# Reading an antibody interface on PurS, one mutation at a time

The target is PurS, a small subunit of the enzyme phosphoribosylformylglycinamidine synthase, which works in purine biosynthesis. The binder is an antibody Fv with a heavy chain (HC) and a light chain (LC). Everything said here about structure or binding was computed, not measured at the bench.

Target, PurS: MGRGTVCVYLKEGMHDPEGEKIKEALCLLGFNNITKVRVGKLYQIELEEATSNAITAACEALLVNPVIERYEILEIEE

Starting Fv: VH: EVKLHQSGAELVNPGASVKISCKAPGYDFILYTIEWVKQRPGHGLEWIGEIKIYKGKTNYNEKFKDKATFTADTSSNTAYMQLSSLTSDDSAVYYCAKSRQYHWGQGTTVTVSS VL: DIELTQSPSSMYASLGERVTITCKASQDIDNDLNWFQQKPGKSPKTLIYHANILEDGVPSRFSGSGSGQDYSLIISSLEFEDMGIYYCLQDYSTPFTFGGGTKLELK

Predicted structure:
């Protein structure tokens, strides 16, 4: 069994309402030096053969919205 | 869409060292893998190696492991390549690129004089 | 090291002609094959990544195909701005390696 680790995140300049709400909540808890929070997803994908081809195919087919997001494949472990 | 900006041209003496910078503007720099590539006039492209920014993990082409050293400074969004013990064979254009999808810097010309 | 053999090394083609450039790997590289265009005095520009995925902003007349060891870059109808040198790169296994390049000139 192999594993791919992928980070999916918003392009620069995209609105991040989840990040804004987290920032607001942290400020209410006393973290007043925080000026920005950006949120993304980390996918750990387990499959019988962990290849760059298989992970890229999953990203392009479903995991990444290319209009607003980018992705980086951080690791592939066979 | 990713814009990488490299440092300017270098004219250096044999035996010296040079440090080339590669600056990225985005908040996602820590997620990048930066590839370094050499191109001599009339020669093709040669892969020097790479650095995974968030881990600081380097991987060098065996041909260049005694020539090139990669570092990065996440506070300034800048990757560096130092070339040491320069000879005329090191005169080339050097590129940085973000893998995957390979967004390229504009190149840095290094000229080793006699 | 994985060798990439690019063919042809140079070619002449007419406007509107279909152009095919090939890249053969010394082993299976599982679609980890990229295509770049380089014009004189400029840095390389990505056309295709992962064998067949078109980079944003690249004209649809460019396409990539192939699998295993055999890959192709296709220009369906050549335009004047397509002159330059084309390179393939495998990023399947380190050291990453480039093809020798294909110089495309107007006939």
């Amino acid at each position: 069994m192999g594993r791919g680790t992928v980070c999916v995140y918003l392009k620069e300049g995209m609105h991040d309402p989840e990040g804004e709400k987290i920032k607001e909540a942290l400020c209410l808890l006393g973290f007043n030096n925080i000026t920005k929070v950006r949120v993304g997803k980390l996918y750990q994908i387990e499959l019988e053969e962990a290849t760059s081809n298989a992970i890229t195919a999953a990203c392009e087919a479903l995991l990444v919205n290319p209009v607003i997001e980018r992705y980086e494949i951080l690791e592939i472990e066979e | 869409e990713v814009k990488l900006h490299q440092s300017g041209a270098e004219l250096v003496n044999p035996g010296a060292s040079v440090k080339i910078s590669c600056k990225a503007p985005g908040y996602d720099f820590i997620l990048y893998t930066i590839e370094w590539v050499k191109q001599r006039p009339g020669h093709g492209l040669e892969w020097i190696g790479e650095i995974k920014i968030y881990k600081g993990k380097t991987n060098y082409n065996e041909k260049f492991k005694d020539k090139a050293t990669f570092t990065a400074d996440t506070s300034s969004n800048t990757a560096y390549m130092q070339l040491s013990s320069l000879t005329s064979d090191d005169s080339a254009v050097y590129y940085c690129a973000k893998s995957r999808q390979y967004h390229w810097g504009q190149g840095t010309t290094v000229t080793v004089s006699s | 090291d994985i060798e990439l053999t690019q063919s042809p090394s140079s070619m002449y083609a007419s406007l509107g002609e279909r152009v095919t450039i090939t890249c053969k790997a010394s082993q299976d590289i599982d679609n980890d094959l990229n295509w770049f265009q380089q014009k004189p005095g400029k840095s390389p520009k990505t056309l295709i990544y992962h064998a067949n995925i078109l980079e944003d902003g690249v004209p649809s007349r460019f396409s990539g195909s192939g699998s295993g060891q055999d890959y192709s870059l296709i220009i369906s109808s050549l335009e004047f701005e397509d002159m330059g040198i084309y390179y393939c790169l495998q990023d399947y296994s380190t050291p990453f390696t480039f093809g020798g390049g294909t110089k495309l000139e107007l006939k």

## How the starting design sits

Residues are numbered sequentially along each chain. The heavy chain covered the target's strands and the 36–40 loop. In CDR-H1, HC Y27 lay by target L10, E12 and R38, HC D28 hydrogen-bonded to Y9 and formed a salt bridge with R70, and HC L31 packed against C7, Y9 and E72. In CDR-H2, HC Y54 met L74 and HC K55 paired with E75. In CDR-H3, HC K98 paired with E72 and HC R100 hydrogen-bonded to S52.

The light chain covered the helical side: LC D30, D32 and H50 reached target residues 51–56, while LC Y49 and I53 met E60.

## The heavy-chain loops and the helical side

Round 1 combined HC Y54->R in CDR-H2 with HC R100->P in CDR-H3. Y54 had packed on target L74, and R100 had hydrogen-bonded to S52. The pair scored far below the starting design, which stayed the running best. The model gave no trustworthy placement for either new residue, so contacts cannot explain the drop. Proline stiffens a backbone and lacks arginine's charge, which may have contributed.

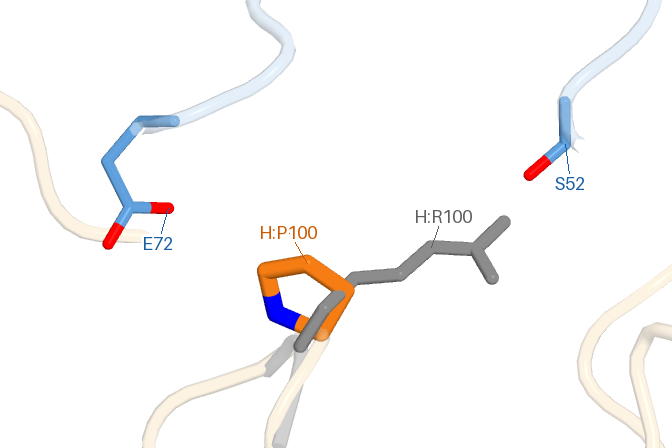
HC R100->P laid onto the earlier pose near target S52 and E72, with the old side chain gray, the new one orange and the target's residues blue. Only one of the repeated predictions is pictured each time, with dashes for its possible hydrogen bonds; a bond that most other predictions lack is treated as absent in the text.

Round 2 tried HC L31->Y and LC H50->L. L31 had packed on target C7, Y9 and E72; H50 had hydrogen-bonded to N53 and packed on N53 and T56. Predicted binding was far weaker, and neither mutation was kept. Again the modelled pose was too uncertain to read. One plausible factor is that leucine cannot replace histidine's hydrogen bond.

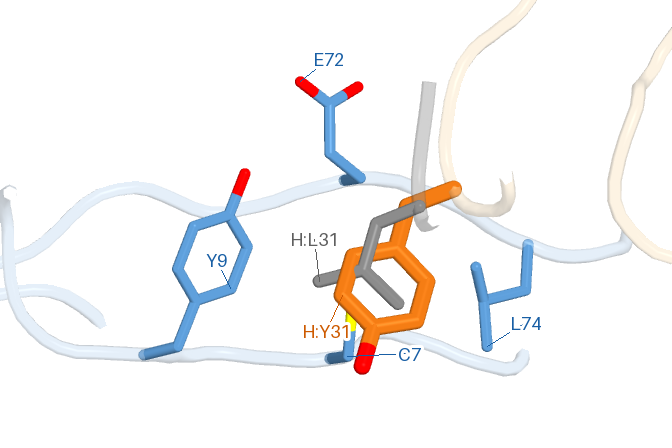
HC L31->Y with target C7, Y9, E72 and L74.

## The CDR-H1 tip and the target's 36–40 loop

Round 3 joined HC D28->W with HC S99->R. D28 held its hydrogen bond to target Y9 and its salt bridge with R70, while S99 sat only marginally near E72. The pair scored above the starting design and became the running best. W28 gave up both polar contacts but packed on Y9, R38, V39 and G40; R99 stayed marginal. Elsewhere, HC Y27 moved from E12 packing to K36, HC L31 added L74, and LC D56 gained a salt bridge with K11. Tryptophan's broad aromatic surface probably suited this loop, though the two mutations were not separated.

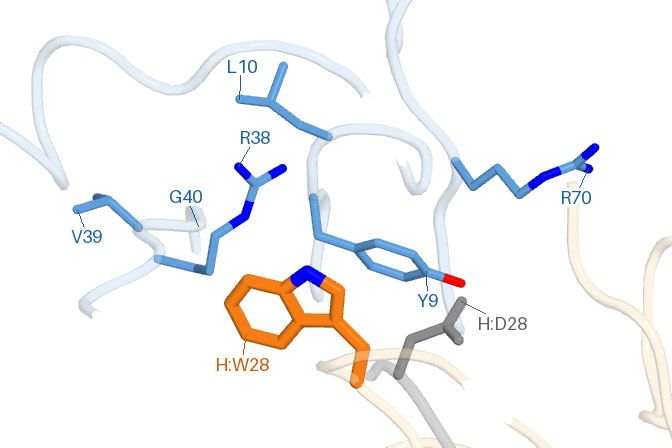
HC D28->W with target Y9, L10, R38, V39, G40 and R70.

Round 4 changed HC Y27->F and HC R99->F. Y27 made a backbone hydrogen bond to target E12 and packed on K36 and R38; R99 was still marginal at E72. This pair was also predicted to be beneficial, and both mutations were carried forward. F27 kept every contact of Y27, F99 had no steady target contact, and W28 lost its packing on G40. The contacts therefore do not explain the gain.

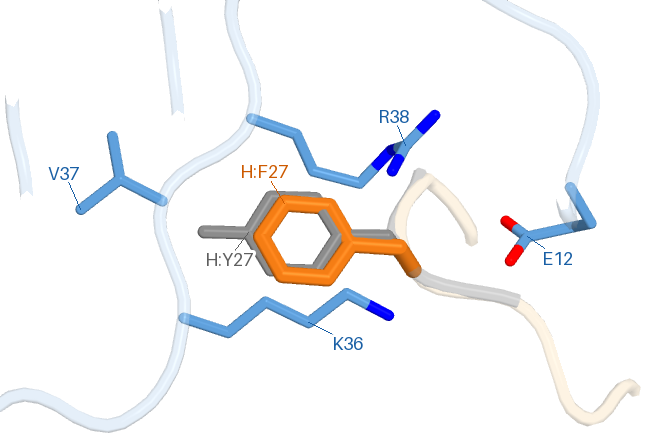
HC Y27->F with target E12, K36, V37 and R38.

Round 5 paired HC Y32->S with LC D56->F. Y32 made only slight contact with target Y9 and E72, while D56 held the salt bridge with K11. Predicted binding was weaker, so the running best stood. S32 kept only a faint contact with E72, F56 brushed K11 and P66, and HC Y54 lost its packing on L74. A likely contributor is that phenylalanine has no charge to offer K11.

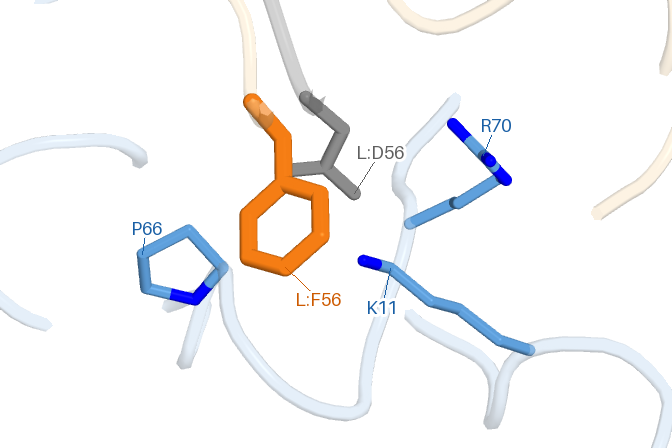
LC D56->F with target K11, P66 and R70.

Round 6 brought HC F27->L and LC D30->N. F27 had the backbone bond to target E12 and packing on K36 and R38; D30 hydrogen-bonded to N53 and packed on it. The combination scored below the running best and was dropped. L27 reproduced all of F27's listed contacts, whereas N30 was left with only slight contact at T51 and N53. The lost light-chain contacts may account for the result, but leucine's lack of an aromatic ring could matter too.

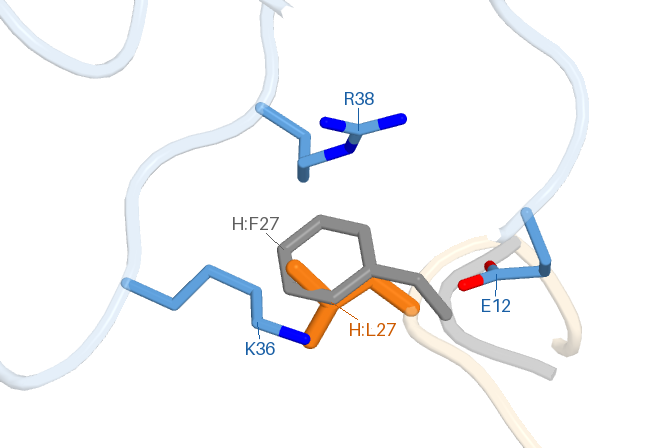
HC F27->L with target E12, K36 and R38.

Round 7 put HC F27->Y together with HC W28->F. Here F27 had the same contacts as before, and W28 packed on target Y9, R38 and V39. The pair was predicted to be deleterious and was not adopted. Y27 gained a hydrogen bond to K36 but lost the backbone one to E12, and F28 no longer packed on V39. Phenylalanine is smaller than tryptophan, which may explain the reduced coverage.

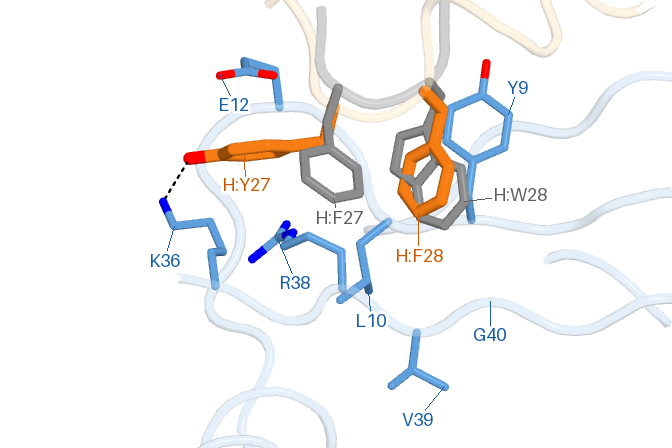
HC F27->Y and W28->F with target Y9, L10, E12, K36, R38, V39 and G40.

## CDR-H2 and the light-chain edge

Round 8 tested HC K55->P and LC D56->M. Both old residues held salt bridges, K55 with target E75 and D56 with K11. The two together were expected to hurt, and the running best was unchanged. P55 had no steady contact and M56 packed on P66 instead. HC Y54 lost its contacts with L74 and E75, despite new packing by HC W28 on G40 and HC Y102 on R70. Losing two charge pairs at once is a reasonable explanation.

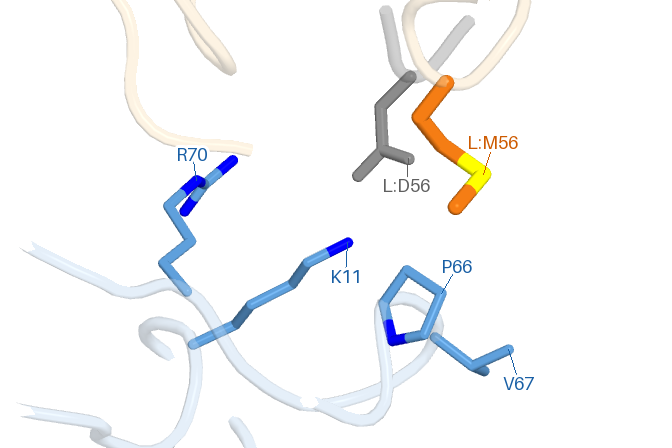
LC D56->M with target K11, P66, V67 and R70.

Round 9 used HC L31->T and LC Y49->K. L31 now packed on target C7, Y9, E72 and L74, and Y49 hydrogen-bonded to E60. Binding was predicted to be weaker, and neither change was retained. T31 kept only C7 and E72, while K49 exchanged the hydrogen bond for a salt bridge with E60. HC W28 added packing on C7 and G40. Threonine is smaller and more polar than leucine, so it probably filled this spot less well.

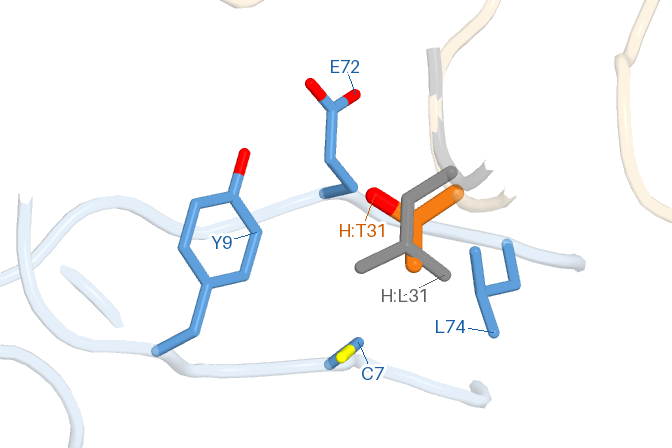
HC L31->T with target C7, Y9, E72 and L74.

Round 10 combined HC F27->W with HC K55->N. F27 still had its E12 backbone bond and its packing on K36 and R38, and K55 its salt bridge with E75. This pair scored above the running best and replaced it. W27 repeated F27's contacts, N55 made only slight contact with E75, and HC K52 gained a side-chain hydrogen bond to the backbone of L74. That new bond and tryptophan's larger aromatic surface are both possible reasons; the round cannot separate them.

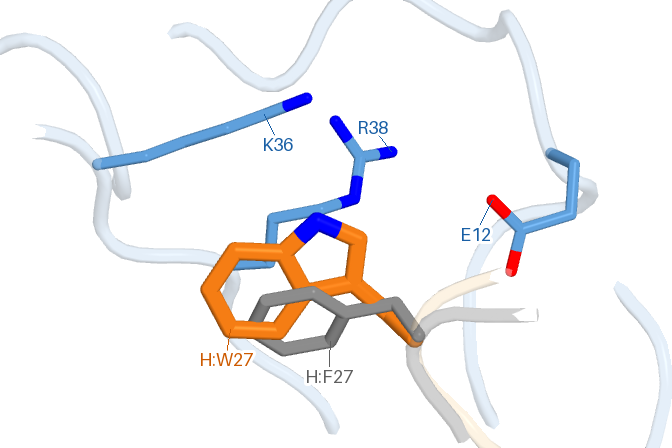
HC F27->W with target E12, K36 and R38.

Round 11 changed HC K52->F and LC N31->R. K52 had the new bond to the backbone of target L74, and N31 sat marginally near N53. The result was weaker predicted binding, so both were left behind. F52 had no steady target contact and R31 remained marginal. Phenylalanine's side chain cannot hydrogen-bond as lysine's does, which fits the loss.

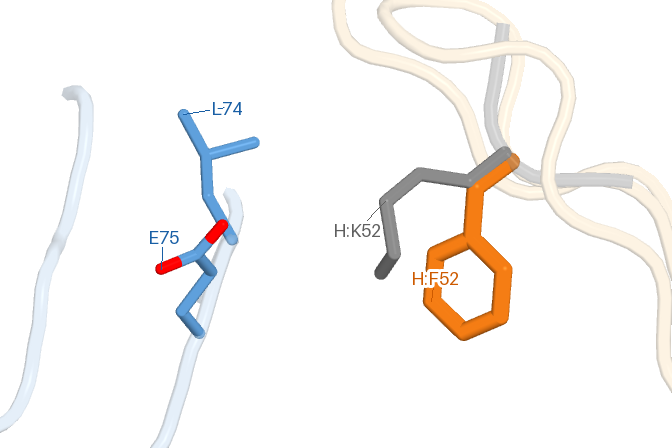
HC K52->F with target L74 and E75.

## The centre of CDR-H1

Round 12 introduced HC L31->V and HC Y32->N. L31 packed on target C7, Y9, E72 and L74, with Y32 slightly touching Y9 and E72. The pair scored below the running best, which was kept. V31 retained C7 and Y9 only, and N32 was as marginal as Y32. HC W27 lost its backbone bond to E12, while HC T33 and K98 gained hydrogen bonds to E72 and Y9, and HC W28 packed on G40. Valine's shorter side chain is a likely part of the cause.

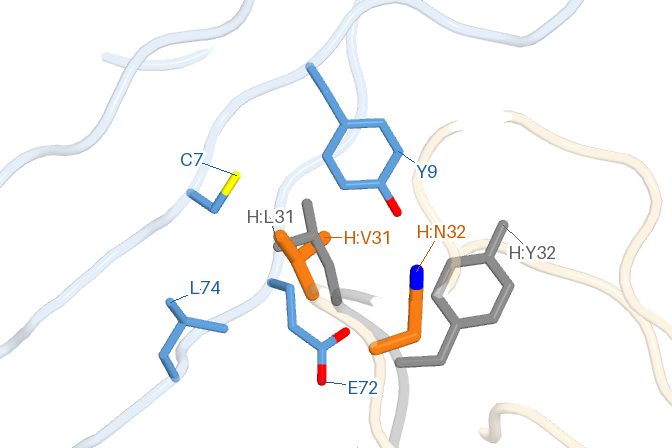
HC L31->V and Y32->N with target C7, Y9, E72 and L74.

Round 13 set HC W28->F beside HC L31->R. W28 packed on target Y9, R38 and V39, and its side chain hydrogen-bonded to the backbone of L10; L31 had its usual four partners. Together they were predicted to be strongly deleterious, and the running best stood. F28 packed only on R38 and V39. R31 hydrogen-bonded to Y9 and packed on Y9 and E72, and HC K52 lost its bond to L74. Phenylalanine cannot make tryptophan's side-chain hydrogen bond, a probable part of the cost.

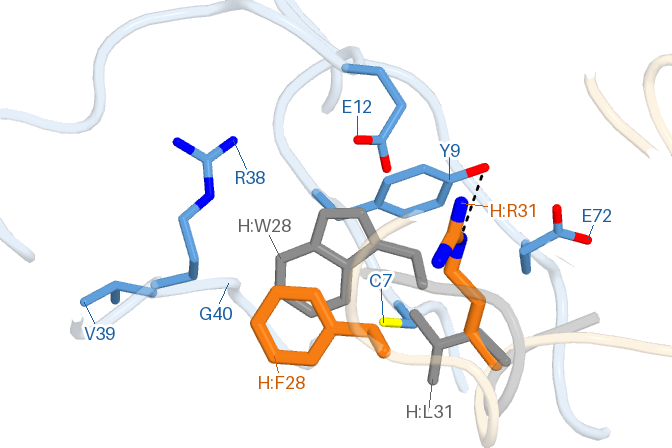
HC W28->F and L31->R with target C7, Y9, E12, R38, V39, G40 and E72.

Round 14 took HC Y54->R and HC Y102->N. Y54 packed on target L74 and hydrogen-bonded to E75; Y102 only grazed R70. The pair was predicted to be neutral, so the running best was left as it was. R54 still packed on L74, hydrogen-bonded to its backbone and formed a salt bridge with E75, while N102 stayed marginal. Arginine's positive charge suits E75, which may offset the loss of tyrosine.

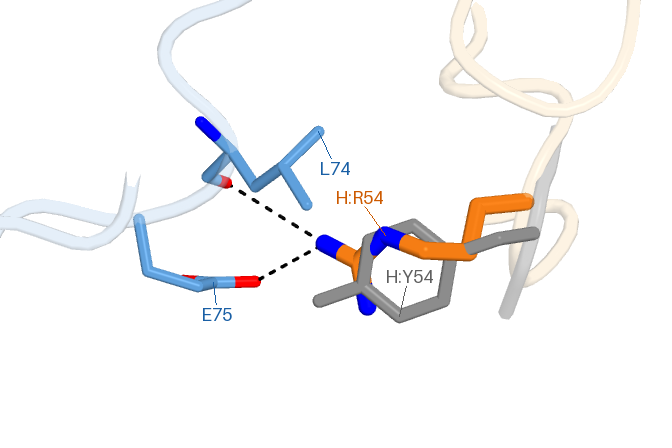
HC Y54->R with target L74 and E75.

Round 15 placed HC W27->D alongside HC L31->R. W27 had its backbone bond to target E12 and packing on K36 and R38; L31 again packed on C7, Y9, E72 and L74. Predicted binding fell far below that of the running best, and nothing was carried forward. D27 formed salt bridges with K36 and R38 but put a like charge near E12. R31 lost L74 and gained a hydrogen bond to Y9. HC Q101 lost its contacts with R70 and Y71, while HC R100 gained a backbone bond to R70 and HC W28 packed on G40. Repulsion from E12 may have undercut the new salt bridges.

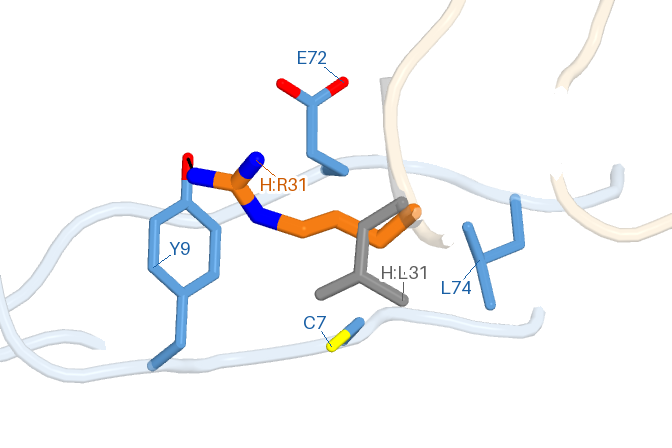
HC L31->R with target C7, Y9, E72 and L74.

Round 16 matched HC L31->R with HC Y32->F. L31 had the same four packing partners, and Y32 its slight contacts with target Y9 and E72. The outcome was again far weaker predicted binding, and the running best remained. R31 kept only Y9, through packing and a hydrogen bond, and F32 barely met Y9. A charged side chain probably suits leucine's largely nonpolar surroundings poorly.

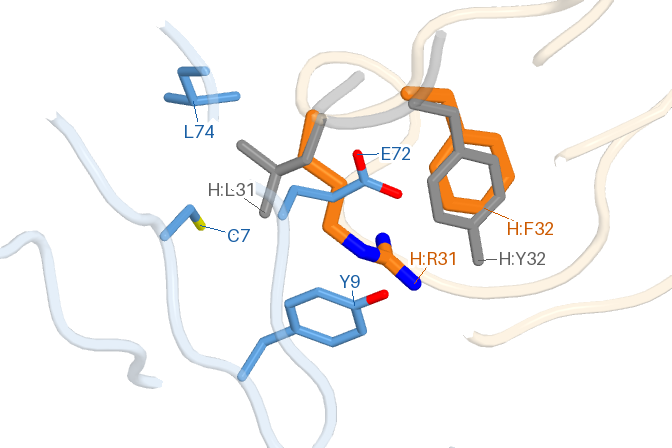
HC L31->R and Y32->F with target C7, Y9, E72 and L74.

## The final design and what this target wants

The overall best is the design from round 10, which carries HC Y27->W, D28->W, K55->N and S99->F relative to the start. It is predicted to bind far better than the starting design, with moderate confidence in its modelled interface.

Final Fv: VH: EVKLHQSGAELVNPGASVKISCKAPGWWFILYTIEWVKQRPGHGLEWIGEIKIYNGKTNYNEKFKDKATFTADTSSNTAYMQLSSLTSDDSAVYYCAKFRQYHWGQGTTVTVSS VL: DIELTQSPSSMYASLGERVTITCKASQDIDNDLNWFQQKPGKSPKTLIYHANILEDGVPSRFSGSGSGQDYSLIISSLEFEDMGIYYCLQDYSTPFTFGGGTKLELK

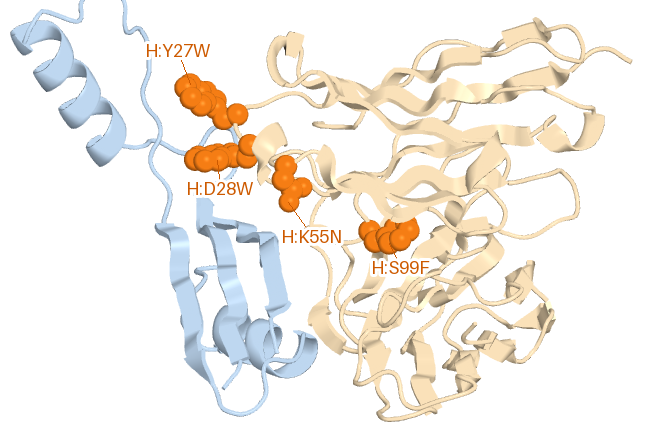
The whole final complex, with the target pale blue, the binder pale orange and the side chains that differ from the start as orange spheres.

The predictions favor large aromatic side chains at the CDR-H1 tip. At HC 27, beside target E12, K36 and R38, tryptophan is in the best design, and the rounds with leucine or aspartate there fared worse. At HC 28, tryptophan covers Y9, R38 and V39, and both rounds that shrank it to phenylalanine lost ground. Every one of these changes came with a partner, so the pattern is suggestive, not proven.

HC 31 favors leucine, which fits among C7, Y9, E72 and L74. Tyrosine, threonine and valine all appeared in weaker designs, and arginine in far weaker ones with three different partners, making a charge here the clearest thing to avoid.

In CDR-H2, a hydrogen-bonding side chain such as lysine looks useful at HC 52. HC 54 accepts tyrosine or, in the later background, arginine. The salt bridge from HC 55 to E75 seems dispensable, since asparagine appears in the best design, though proline came with a loss.

On the light chain, the predictions favor keeping aspartate at LC 56 for K11, aspartate at LC 30 and histidine at LC 50 for N53, and tyrosine at LC 49 for E60. Each was changed only alongside a heavy-chain mutation, so these remain cautious preferences.